# Designing a minibinder against a DUF5615 domain

How can a helix cover a greasy patch that is ringed with charges? This site on a DUF5615 domain-containing protein from Alphaproteobacteria mixes leucine, isoleucine and alanine with aspartate, glutamate and arginine, and a 93-residue minibinder has to accommodate both.

Target: MRFLADENVSRLVIERLRDESHDVLSVAETIPGAPDDDILNAADADGRILITEDRDFGEMAVRQRLALRGVILLELDRLANAAEANAVAEVVATHSERLAGNLTRTGGGGRGNLRAR

Starting binder: SEELRKLLREGLKTGNFKEFAKEALKESKKLFPSPNLSEKEVRALRVIVFLKAEETIRELEKQGVKISKEQMKKILETADEVYYEEYPEAKNQ

Backbone model:
Amino acid sequence: MRFLADENVSRLVIERLRDESHDVLSVAETIPGAPDDDILNAADADGRILITEDRDFGEMAVRQRLALRGVILLELDRLANAAEANAVAEVVATHSERLAGNLTRTGGGGRGNLRAR
Amino acid sequence: SEELRKLLREGLKTGNFKEFAKEALKESKKLFPSPNLSEKEVRALRVIVFLKAEETIRELEKQGVKISKEQMKKILETADEVYYEEYPEAKNQ
């Protein structure tokens, strides 16, 4: 699958998805500080699922139908970086067909979905 | 793309990434349905060009090519220069 990680997504998450043969690009490695709406429009034009830690950004994007391929929201209440990477990989593996047009959350076992209206 | 990898390899040998950056911009523009980009599309295009450069760099690294932090910086700076040559109005944003 094809992803775009925003600037706050840890390298462990990015590397875990790349290890599972996903195509992951990172804002942090190229254009840190790019405005959120430019990142979102780029993700949509390039057909990528957005990965973000910013709840307000993720919820706004899905509610306004701006993240057509979906958003994975990383929830910071997890303490271990390796556990966060495992949670993302699990959500991608178990929810792959439901990512498009949805907000999928890694906290609470990846059950929090917000559907675009 | 194969052409982007070829041009990046040539730029790594010469220290000049202008042809790579021009091709990256050309391929990135094809993601939009019309050649007449809106203001929002022009802003997103800059991000897409940088992502295309990252993608190509990663492809070469998988093939055993080493790209230094200094080369990475020059690649991205050249991409930015080519972008603003094509869209000078974006400098006023």
């Amino acid at each position: 699958m094809r992803f775009l990680a925003d600037e706050n997504v840890s390298r462990l998450v990015i590397e875990r998805l790349r290890d599972e043969s996903h195509d992951v690009l990172s804002v942090a490695e190229t254009i840190p500080g790019a405005p959120d709406d430019d990142i979102l429009n780029a993700a949509d034009a390039d057909g990528r699922i957005l990965i973000t830690e910013d709840r307000d950004f993720g919820e706004m994007a899905v509610r306004q139908r701006l993240a057509l391929r979906g958003v994975i929201l990383l929830e910071l209440d997890r303490l271990a970086n390796a556990a966060e990477a495992n949670a993302v990989a699990e959500v991608v593996a178990t929810h792959s067909e439901r990512l498009a047009g949805n907000l999928t959350r890694t906290g609470g076992g990846g059950r929090g979905n917000l559907r675009a209206r | 793309s194969e052409e982007l990898r070829k041009l990046l390899r040539e730029g790594l040998k010469t220290g000049n990434f202008k042809e790579f950056a021009k091709e990256a911009l050309k391929e990135s523009k094809k993601l939009f349905p019309s050649p007449n980009l809106s203001e929002k599309e022009v802003r997103a295009l800059r991000v897409i060009v940088f992502l295309k450069a990252e993608e190509t760099i990663r492809e070469l690294e998988k093939q055993g090519v080493k790209i230094s932090k200094e080369q990475m910086k020059k690649i991205l700076e050249t991409a930015d220069e080519v972008y603003y040559e094509e869209y000078p109005e974006a400098k006023n944003q």

All structures and binding outcomes here are computed, not measured. Every mutation is in the binder. Each mutant is made from, and compared with, the best design so far, called the reference.

## 1. Ala44Lys

Problem: Ala44, in the binder's third helix, rests against target Asn41. What does Ala44Lys do?

Solution: The mutant comes out far behind in the prediction, with no reliable docked position. Lysine is probably too long for the space a methyl group occupied.

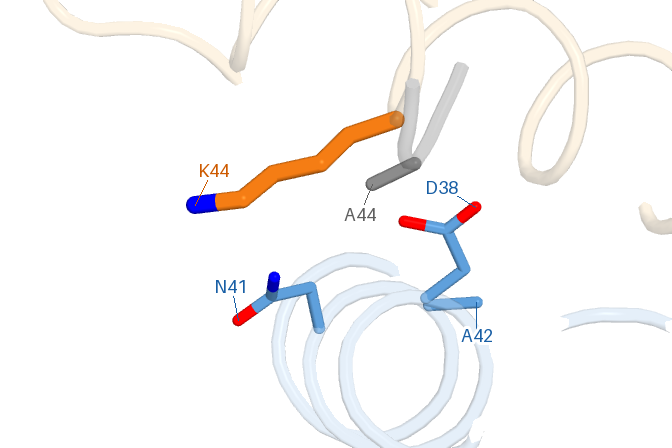
Ala44Lys near target Asp38, Asn41 and Ala42, with the old side chain gray, the new one orange and target residues blue. Throughout, dashed lines are the polar contacts of just the one model drawn; a bond that most other predictions lack is treated as absent in the text.

## 2. Ala44Asp

Problem: How does Ala44Asp, shorter than lysine and oppositely charged, fare beside target Asn41?

Solution: It is a much poorer predicted binder, and its placement is uncertain. Since both charges fail, crowding or the cost of burying a polar group is a likely cause.

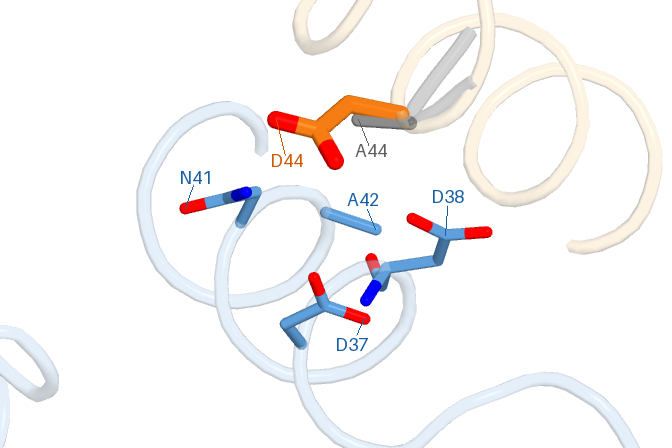
Ala44Asp laid onto the reference pose, near target Asp38 and Asn41.

## 3. Arg43Lys and Glu54Leu

Problem: Binder Arg43 forms a salt bridge with target Asp38. Binder Glu54 pairs with target Arg18, touches Leu25 and Thr30, and hydrogen-bonds to the Ser26 backbone. What follows from Arg43Lys with Glu54Leu?

Solution: The prediction puts this mutant far behind and finds no dependable pose. Leucine's side chain cannot hydrogen-bond, and lysine has less reach than arginine; either could be responsible.

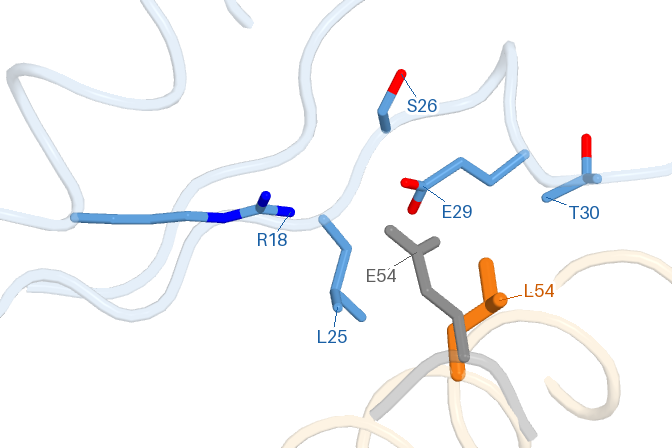
Glu54Leu near target Arg18, Leu25, Ser26, Glu29 and Thr30.

## 4. Lys40Asn and Phe50Leu

Problem: Binder Lys40 only grazes target Asn41, while Phe50 lies on target Thr30 and Ile31. Do Lys40Asn and Phe50Leu change anything?

Solution: Predicted binding is about level, so the reference stays. Asn40 makes no lasting contact, and Leu50 keeps only target Ile31. The aromatic ring appears dispensable.

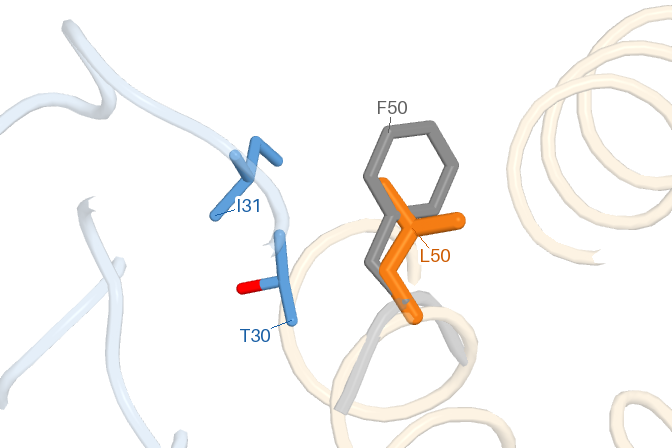
Phe50Leu beside target Thr30 and Ile31.

## 5. Phe32Gln and Leu51Lys

Problem: Phe32, in a binder loop, touches target Ala45, and Leu51 sits on the target's strand residues Leu4 and Leu25. What happens with Phe32Gln and Leu51Lys?

Solution: The result is a far poorer predicted binder with no settled pose. Both mutations put polar groups into hydrophobic contacts, a plausible cost that cannot be divided between them.

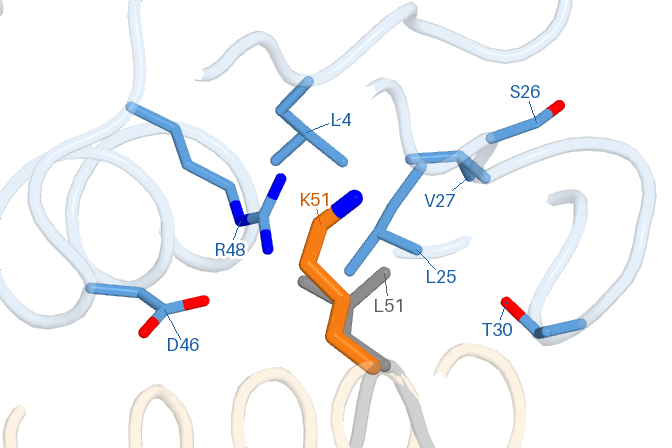
Leu51Lys laid onto the reference pose, near target Leu4, Leu25, Asp46 and Arg48.

## 6. Lys40Thr and Arg46Phe

Problem: Binder Arg46 lies against target Ile31, and Lys40 brushes target Asn41. How does Lys40Thr with Arg46Phe compare?

Solution: It comes out well behind in the prediction, without a convincing complex. Position 40 accepted an earlier change, so suspicion falls on Phe46, though the pair cannot prove it.

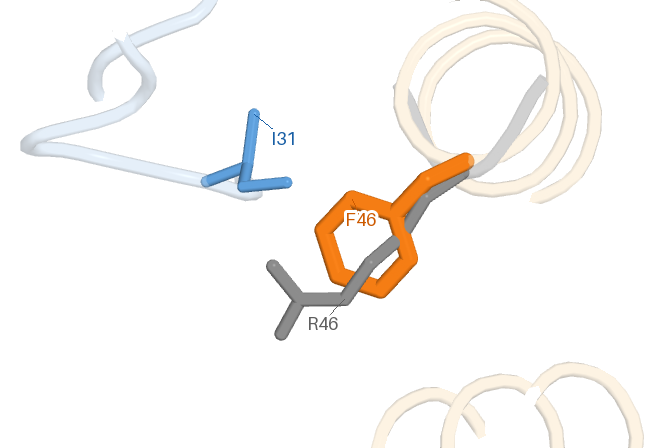
Arg46Phe laid onto the reference pose, beside target Ile31.

## 7. Leu31Tyr

Problem: Leu31, in the binder's second helix, contacts target Ala45 and Asp46. What is the effect of Leu31Tyr?

Solution: A much poorer predicted binder results, with no clear docking. The rigid ring may not fit where leucine does.

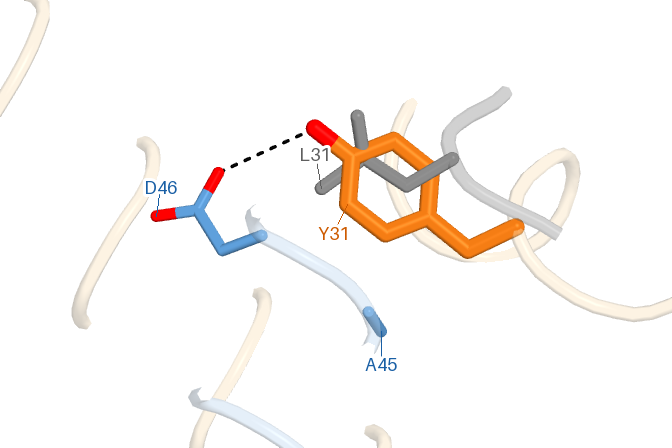
Leu31Tyr beside target Ala45 and Asp46.

## 8. Leu31Asp

Problem: Leu31Asp puts a smaller residue against target Ala45 and Asp46. How does it fare?

Solution: This mutant also lands far behind in the prediction and lacks a reliable pose. It trades hydrophobic surface for a charge that target Asp46 could repel. The position seems to need both leucine's shape and its nonpolar character.

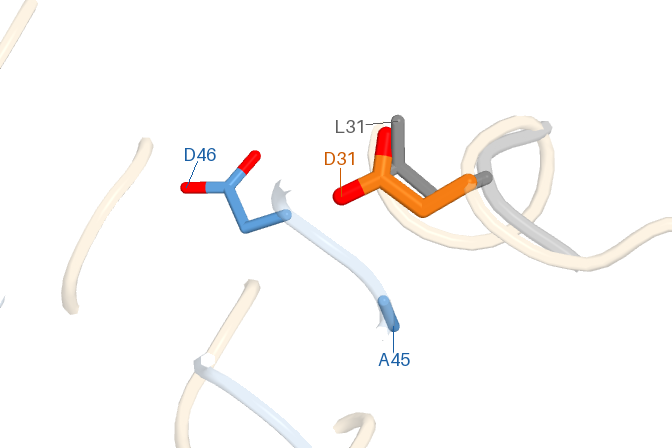
Leu31Asp beside target Ala45 and Asp46.

## 9. Ala44Glu

Problem: Ala44Glu replaces the methyl group facing target Asn41 with a long, flexible acid. What is the outcome?

Solution: It is a far poorer predicted binder, with no trustworthy placement. Flexibility apparently cannot offset the added bulk and charge.

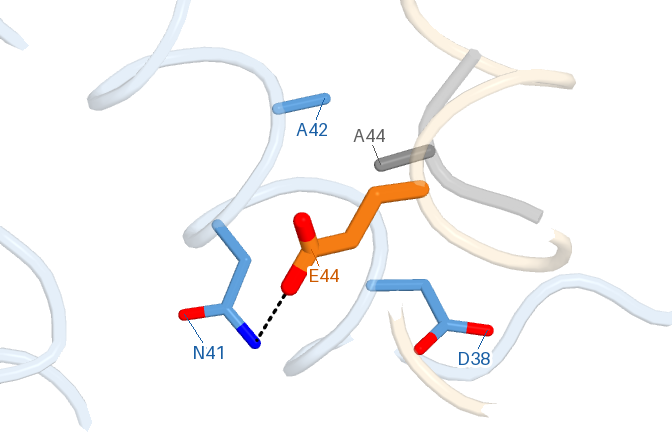
Ala44Glu near target Asp38, Asn41 and Ala42.

## 10. Glu54Met and Glu55Pro

Problem: Binder Glu54 makes polar contacts with target Arg18 and Ser26. Glu55 touches target Leu25 and forms a salt bridge with Arg48. What do Glu54Met and Glu55Pro do together?

Solution: They leave the mutant far behind in the prediction, with its pose unresolved. Both salt bridges become impossible, and proline may distort the helix, so the cause is ambiguous.

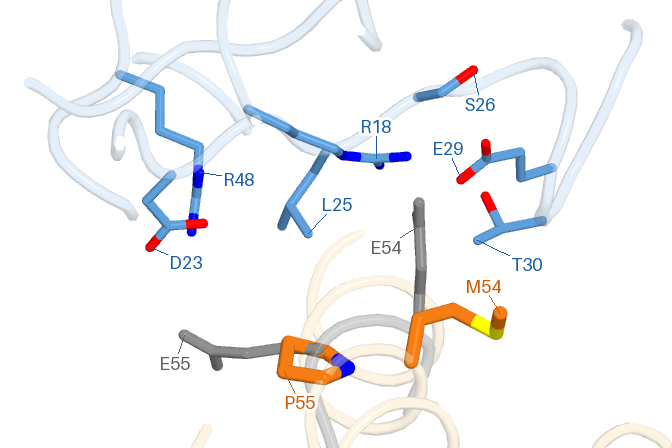
Glu54Met and Glu55Pro near target Arg18, Leu25, Ser26 and Arg48.

## 11. Ala44Asn

Problem: Ala44Asn offers target Asn41 a neutral amide in place of a methyl group. How does it compare?

Solution: Again the mutant is a much poorer predicted binder, and docking is uncertain. Charge alone cannot explain this position. All four replacements are larger and more polar than alanine, which suggests a tight fit.

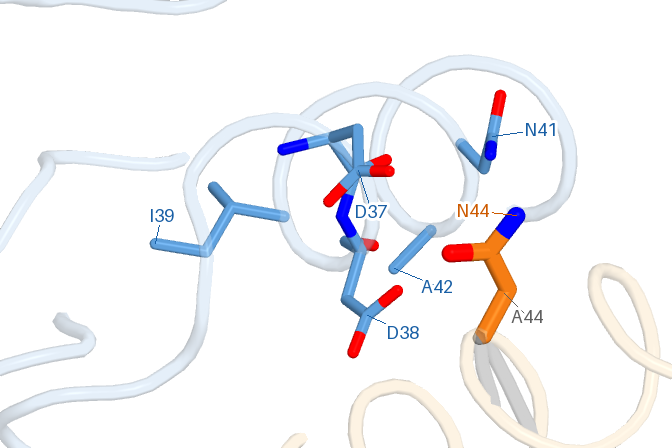
Ala44Asn laid onto the reference pose, near target Asp38, Asn41 and Ala42.

## 12. Ile48Val

Problem: Binder Ile48 presses on target Ala42. What does removing one carbon with Ile48Val do?

Solution: The mutant comes out ahead in the prediction and becomes the reference. Val48 still touches target Ala42, so the contacts do not explain the gain. Perhaps the smaller residue lets the helix sit more comfortably.

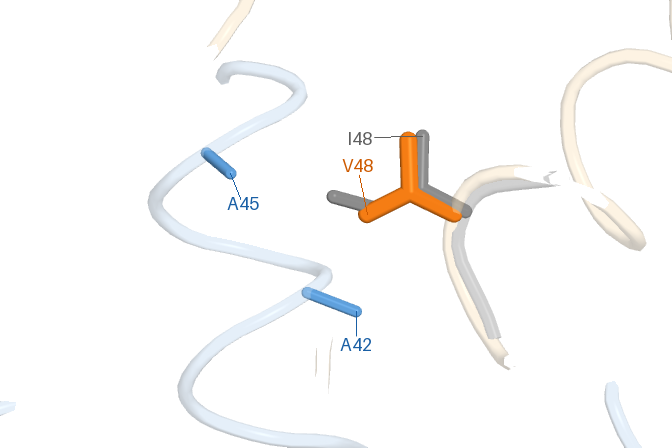
Ile48Val beside target Ala42 and Ala45.

## 13. Glu3Pro and Phe50Val

Problem: Glu3, in the binder's first helix, has no lasting target contact, while Phe50 covers target Thr30 and Ile31. What comes of Glu3Pro with Phe50Val?

Solution: This is a better predicted binder, and both mutations enter the reference. Pro3 makes no steady contact, Val50 keeps both partners, and binder Glu54 stops packing against target Ser26. Valine may fit more neatly, but neither mutation is tested alone.

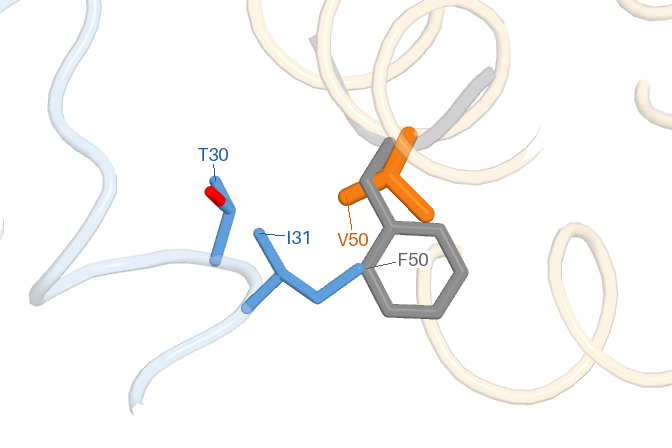
Phe50Val beside target Thr30 and Ile31.

## 14. Val50His

Problem: Binder Val50 now touches target Thr30 and Ile31. What does the polar ring of Val50His bring?

Solution: The prediction is roughly a tie, so Val50 stays. His50 contacts target Ile31 and hydrogen-bonds to the Thr30 backbone, while binder Glu54 gains a hydrogen bond to that threonine. These bonds may merely repay the cost of shedding water.

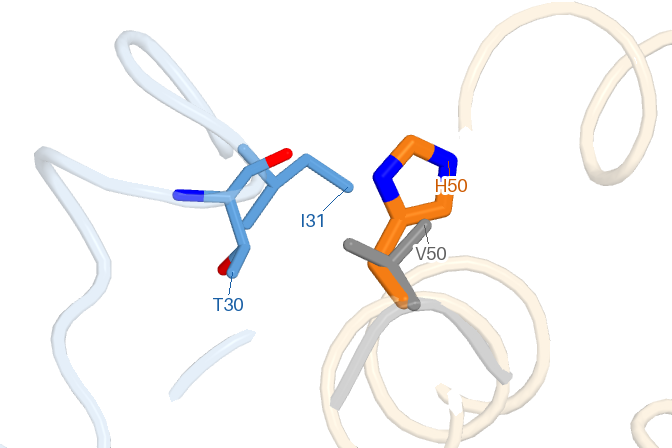
Val50His beside target Thr30 and Ile31.

## 15. Arg46Gln

Problem: Binder Arg46 leans on target Ile31. How does Arg46Gln perform?

Solution: It falls far behind in the prediction, with no reliable pose. Here the loss belongs to position 46 alone. Arginine's length or its charge near an acidic surface may matter, though its single packing contact hardly explains so large an effect.

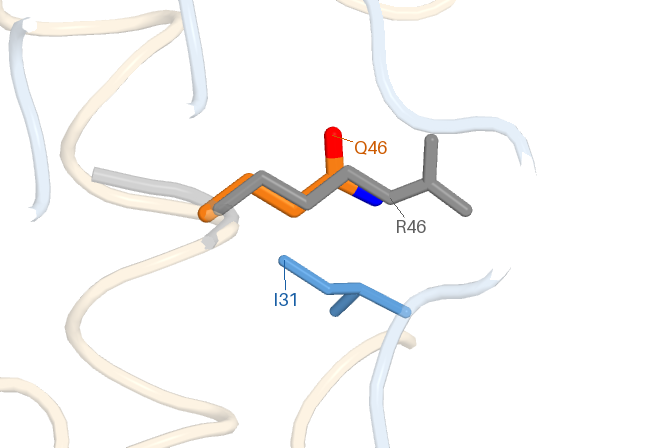
Arg46Gln beside target Ile31.

## 16. Val47Arg

Problem: Binder Val47 nestles among target Ile31, Asp38 and Ala42. What happens with Val47Arg?

Solution: The mutant is a far poorer predicted binder and finds no definite placement. Although arginine could in principle pair with target Asp38, this spot probably suits a compact, nonpolar group.

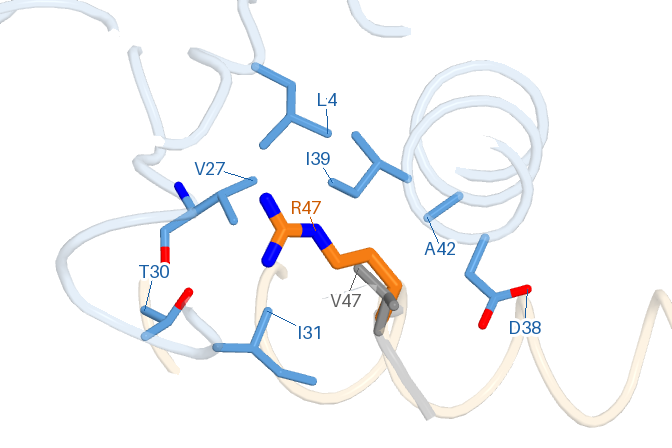
Val47Arg laid onto the reference pose, near target Ile31, Asp38 and Ala42.

## 17. Val47Thr

Problem: Val47Thr keeps nearly the same shape against target Ile31, Asp38 and Ala42. What does swapping a methyl for a hydroxyl do?

Solution: The prediction places it far behind, without a dependable complex. With size almost unchanged, burying a polar group is the likely penalty.

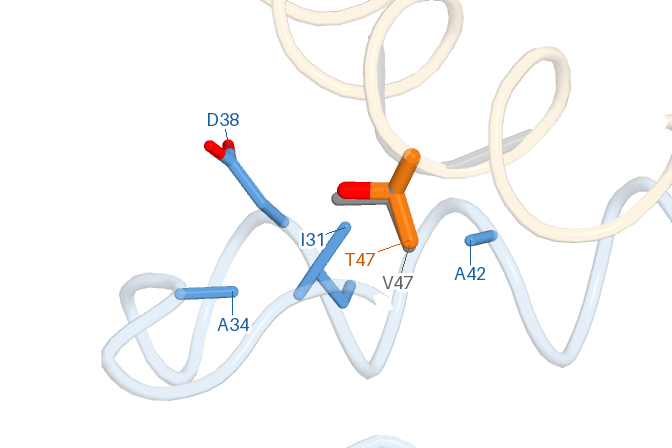
Val47Thr near target Ile31, Ala34, Asp38 and Ala42.

## 18. Glu54Gln

Problem: Binder Glu54 pairs with target Arg18, bonds to the Ser26 backbone and sits near the like-charged Glu29. What is the net effect of Glu54Gln?

Solution: A better predicted binder emerges and becomes the reference. Gln54 keeps the backbone bond and the packing on target Leu25 and Thr30, and it now hydrogen-bonds to Glu29. The Arg18 salt bridge disappears, as does one between binder Arg58 and target Glu29. Turning a repulsion into a hydrogen bond seems to outweigh both losses.

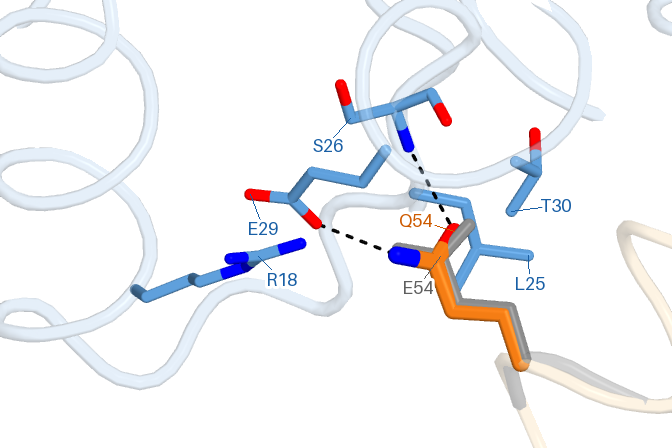
Glu54Gln near target Arg18, Leu25, Ser26, Glu29 and Thr30.

## 19. Phe32Val and Glu55Trp

Problem: Binder Phe32 touches target Ala45. Glu55 lies on target Leu25 near Asp23 and now forms salt bridges with Arg2 and Arg48. How do Phe32Val and Glu55Trp fare?

Solution: The pair comes out far behind in the prediction, with no credible pose. Tryptophan cannot form those salt bridges, and valine may fall short of target Ala45; either could account for the loss.

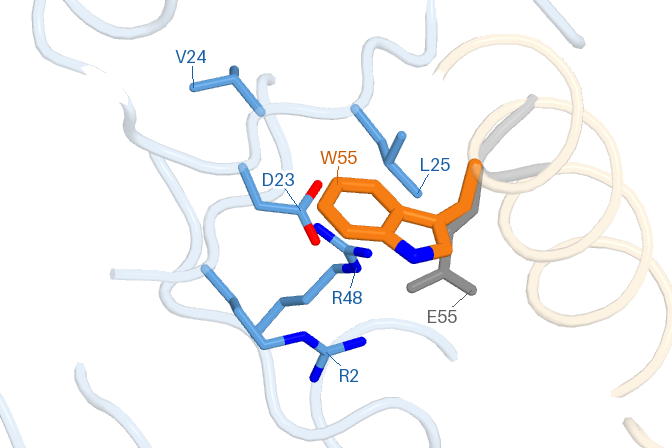
Glu55Trp laid onto the reference pose, near target Arg2, Asp23, Leu25 and Arg48.

## What this target wants

The best design is mutant 18, carrying Glu3Pro, Ile48Val, Phe50Val and Glu54Gln. It is a far better predicted binder than the start, with a confidently modelled interface.

Final binder: SEPLRKLLREGLKTGNFKEFAKEALKESKKLFPSPNLSEKEVRALRVVVVLKAQETIRELEKQGVKISKEQMKKILETADEVYYEEYPEAKNQ

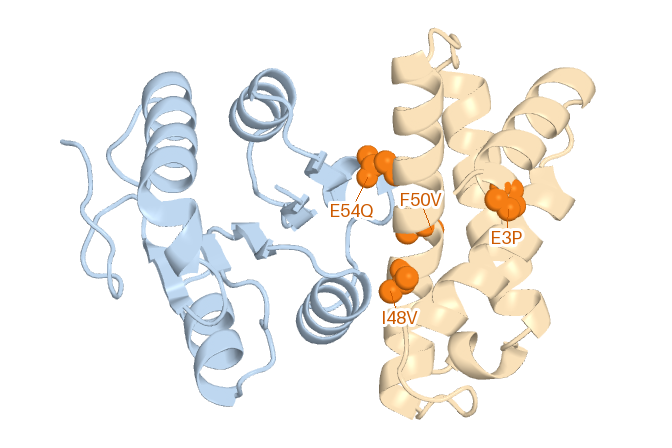
The final complex, with the target pale blue, the binder pale orange and side chains that differ from the start as orange spheres.

The predictions favor a third helix with a compact, nonpolar center: Ala44 against target Asn41, Val47 among target Ile31, Asp38 and Ala42, and Val48 on target Ala42. Outside that center, they favor keeping binder Leu31 by target Ala45 and Asp46, and binder Arg46 over target Ile31. Position 50 is more forgiving, with valine and histidine about equal. At position 54, they prefer a neutral amide that can bond to both target Glu29 and the Ser26 backbone.

Binder Phe32 and Leu51 supply further hydrophobic packing, while Arg43 and Glu55 meet opposite charges on the target. These four seem worth keeping, although each is changed only in double mutants.

The predictions argue against larger polar residues at binder position 44, polar groups at 47, tyrosine or aspartate at 31, and giving up arginine at 46.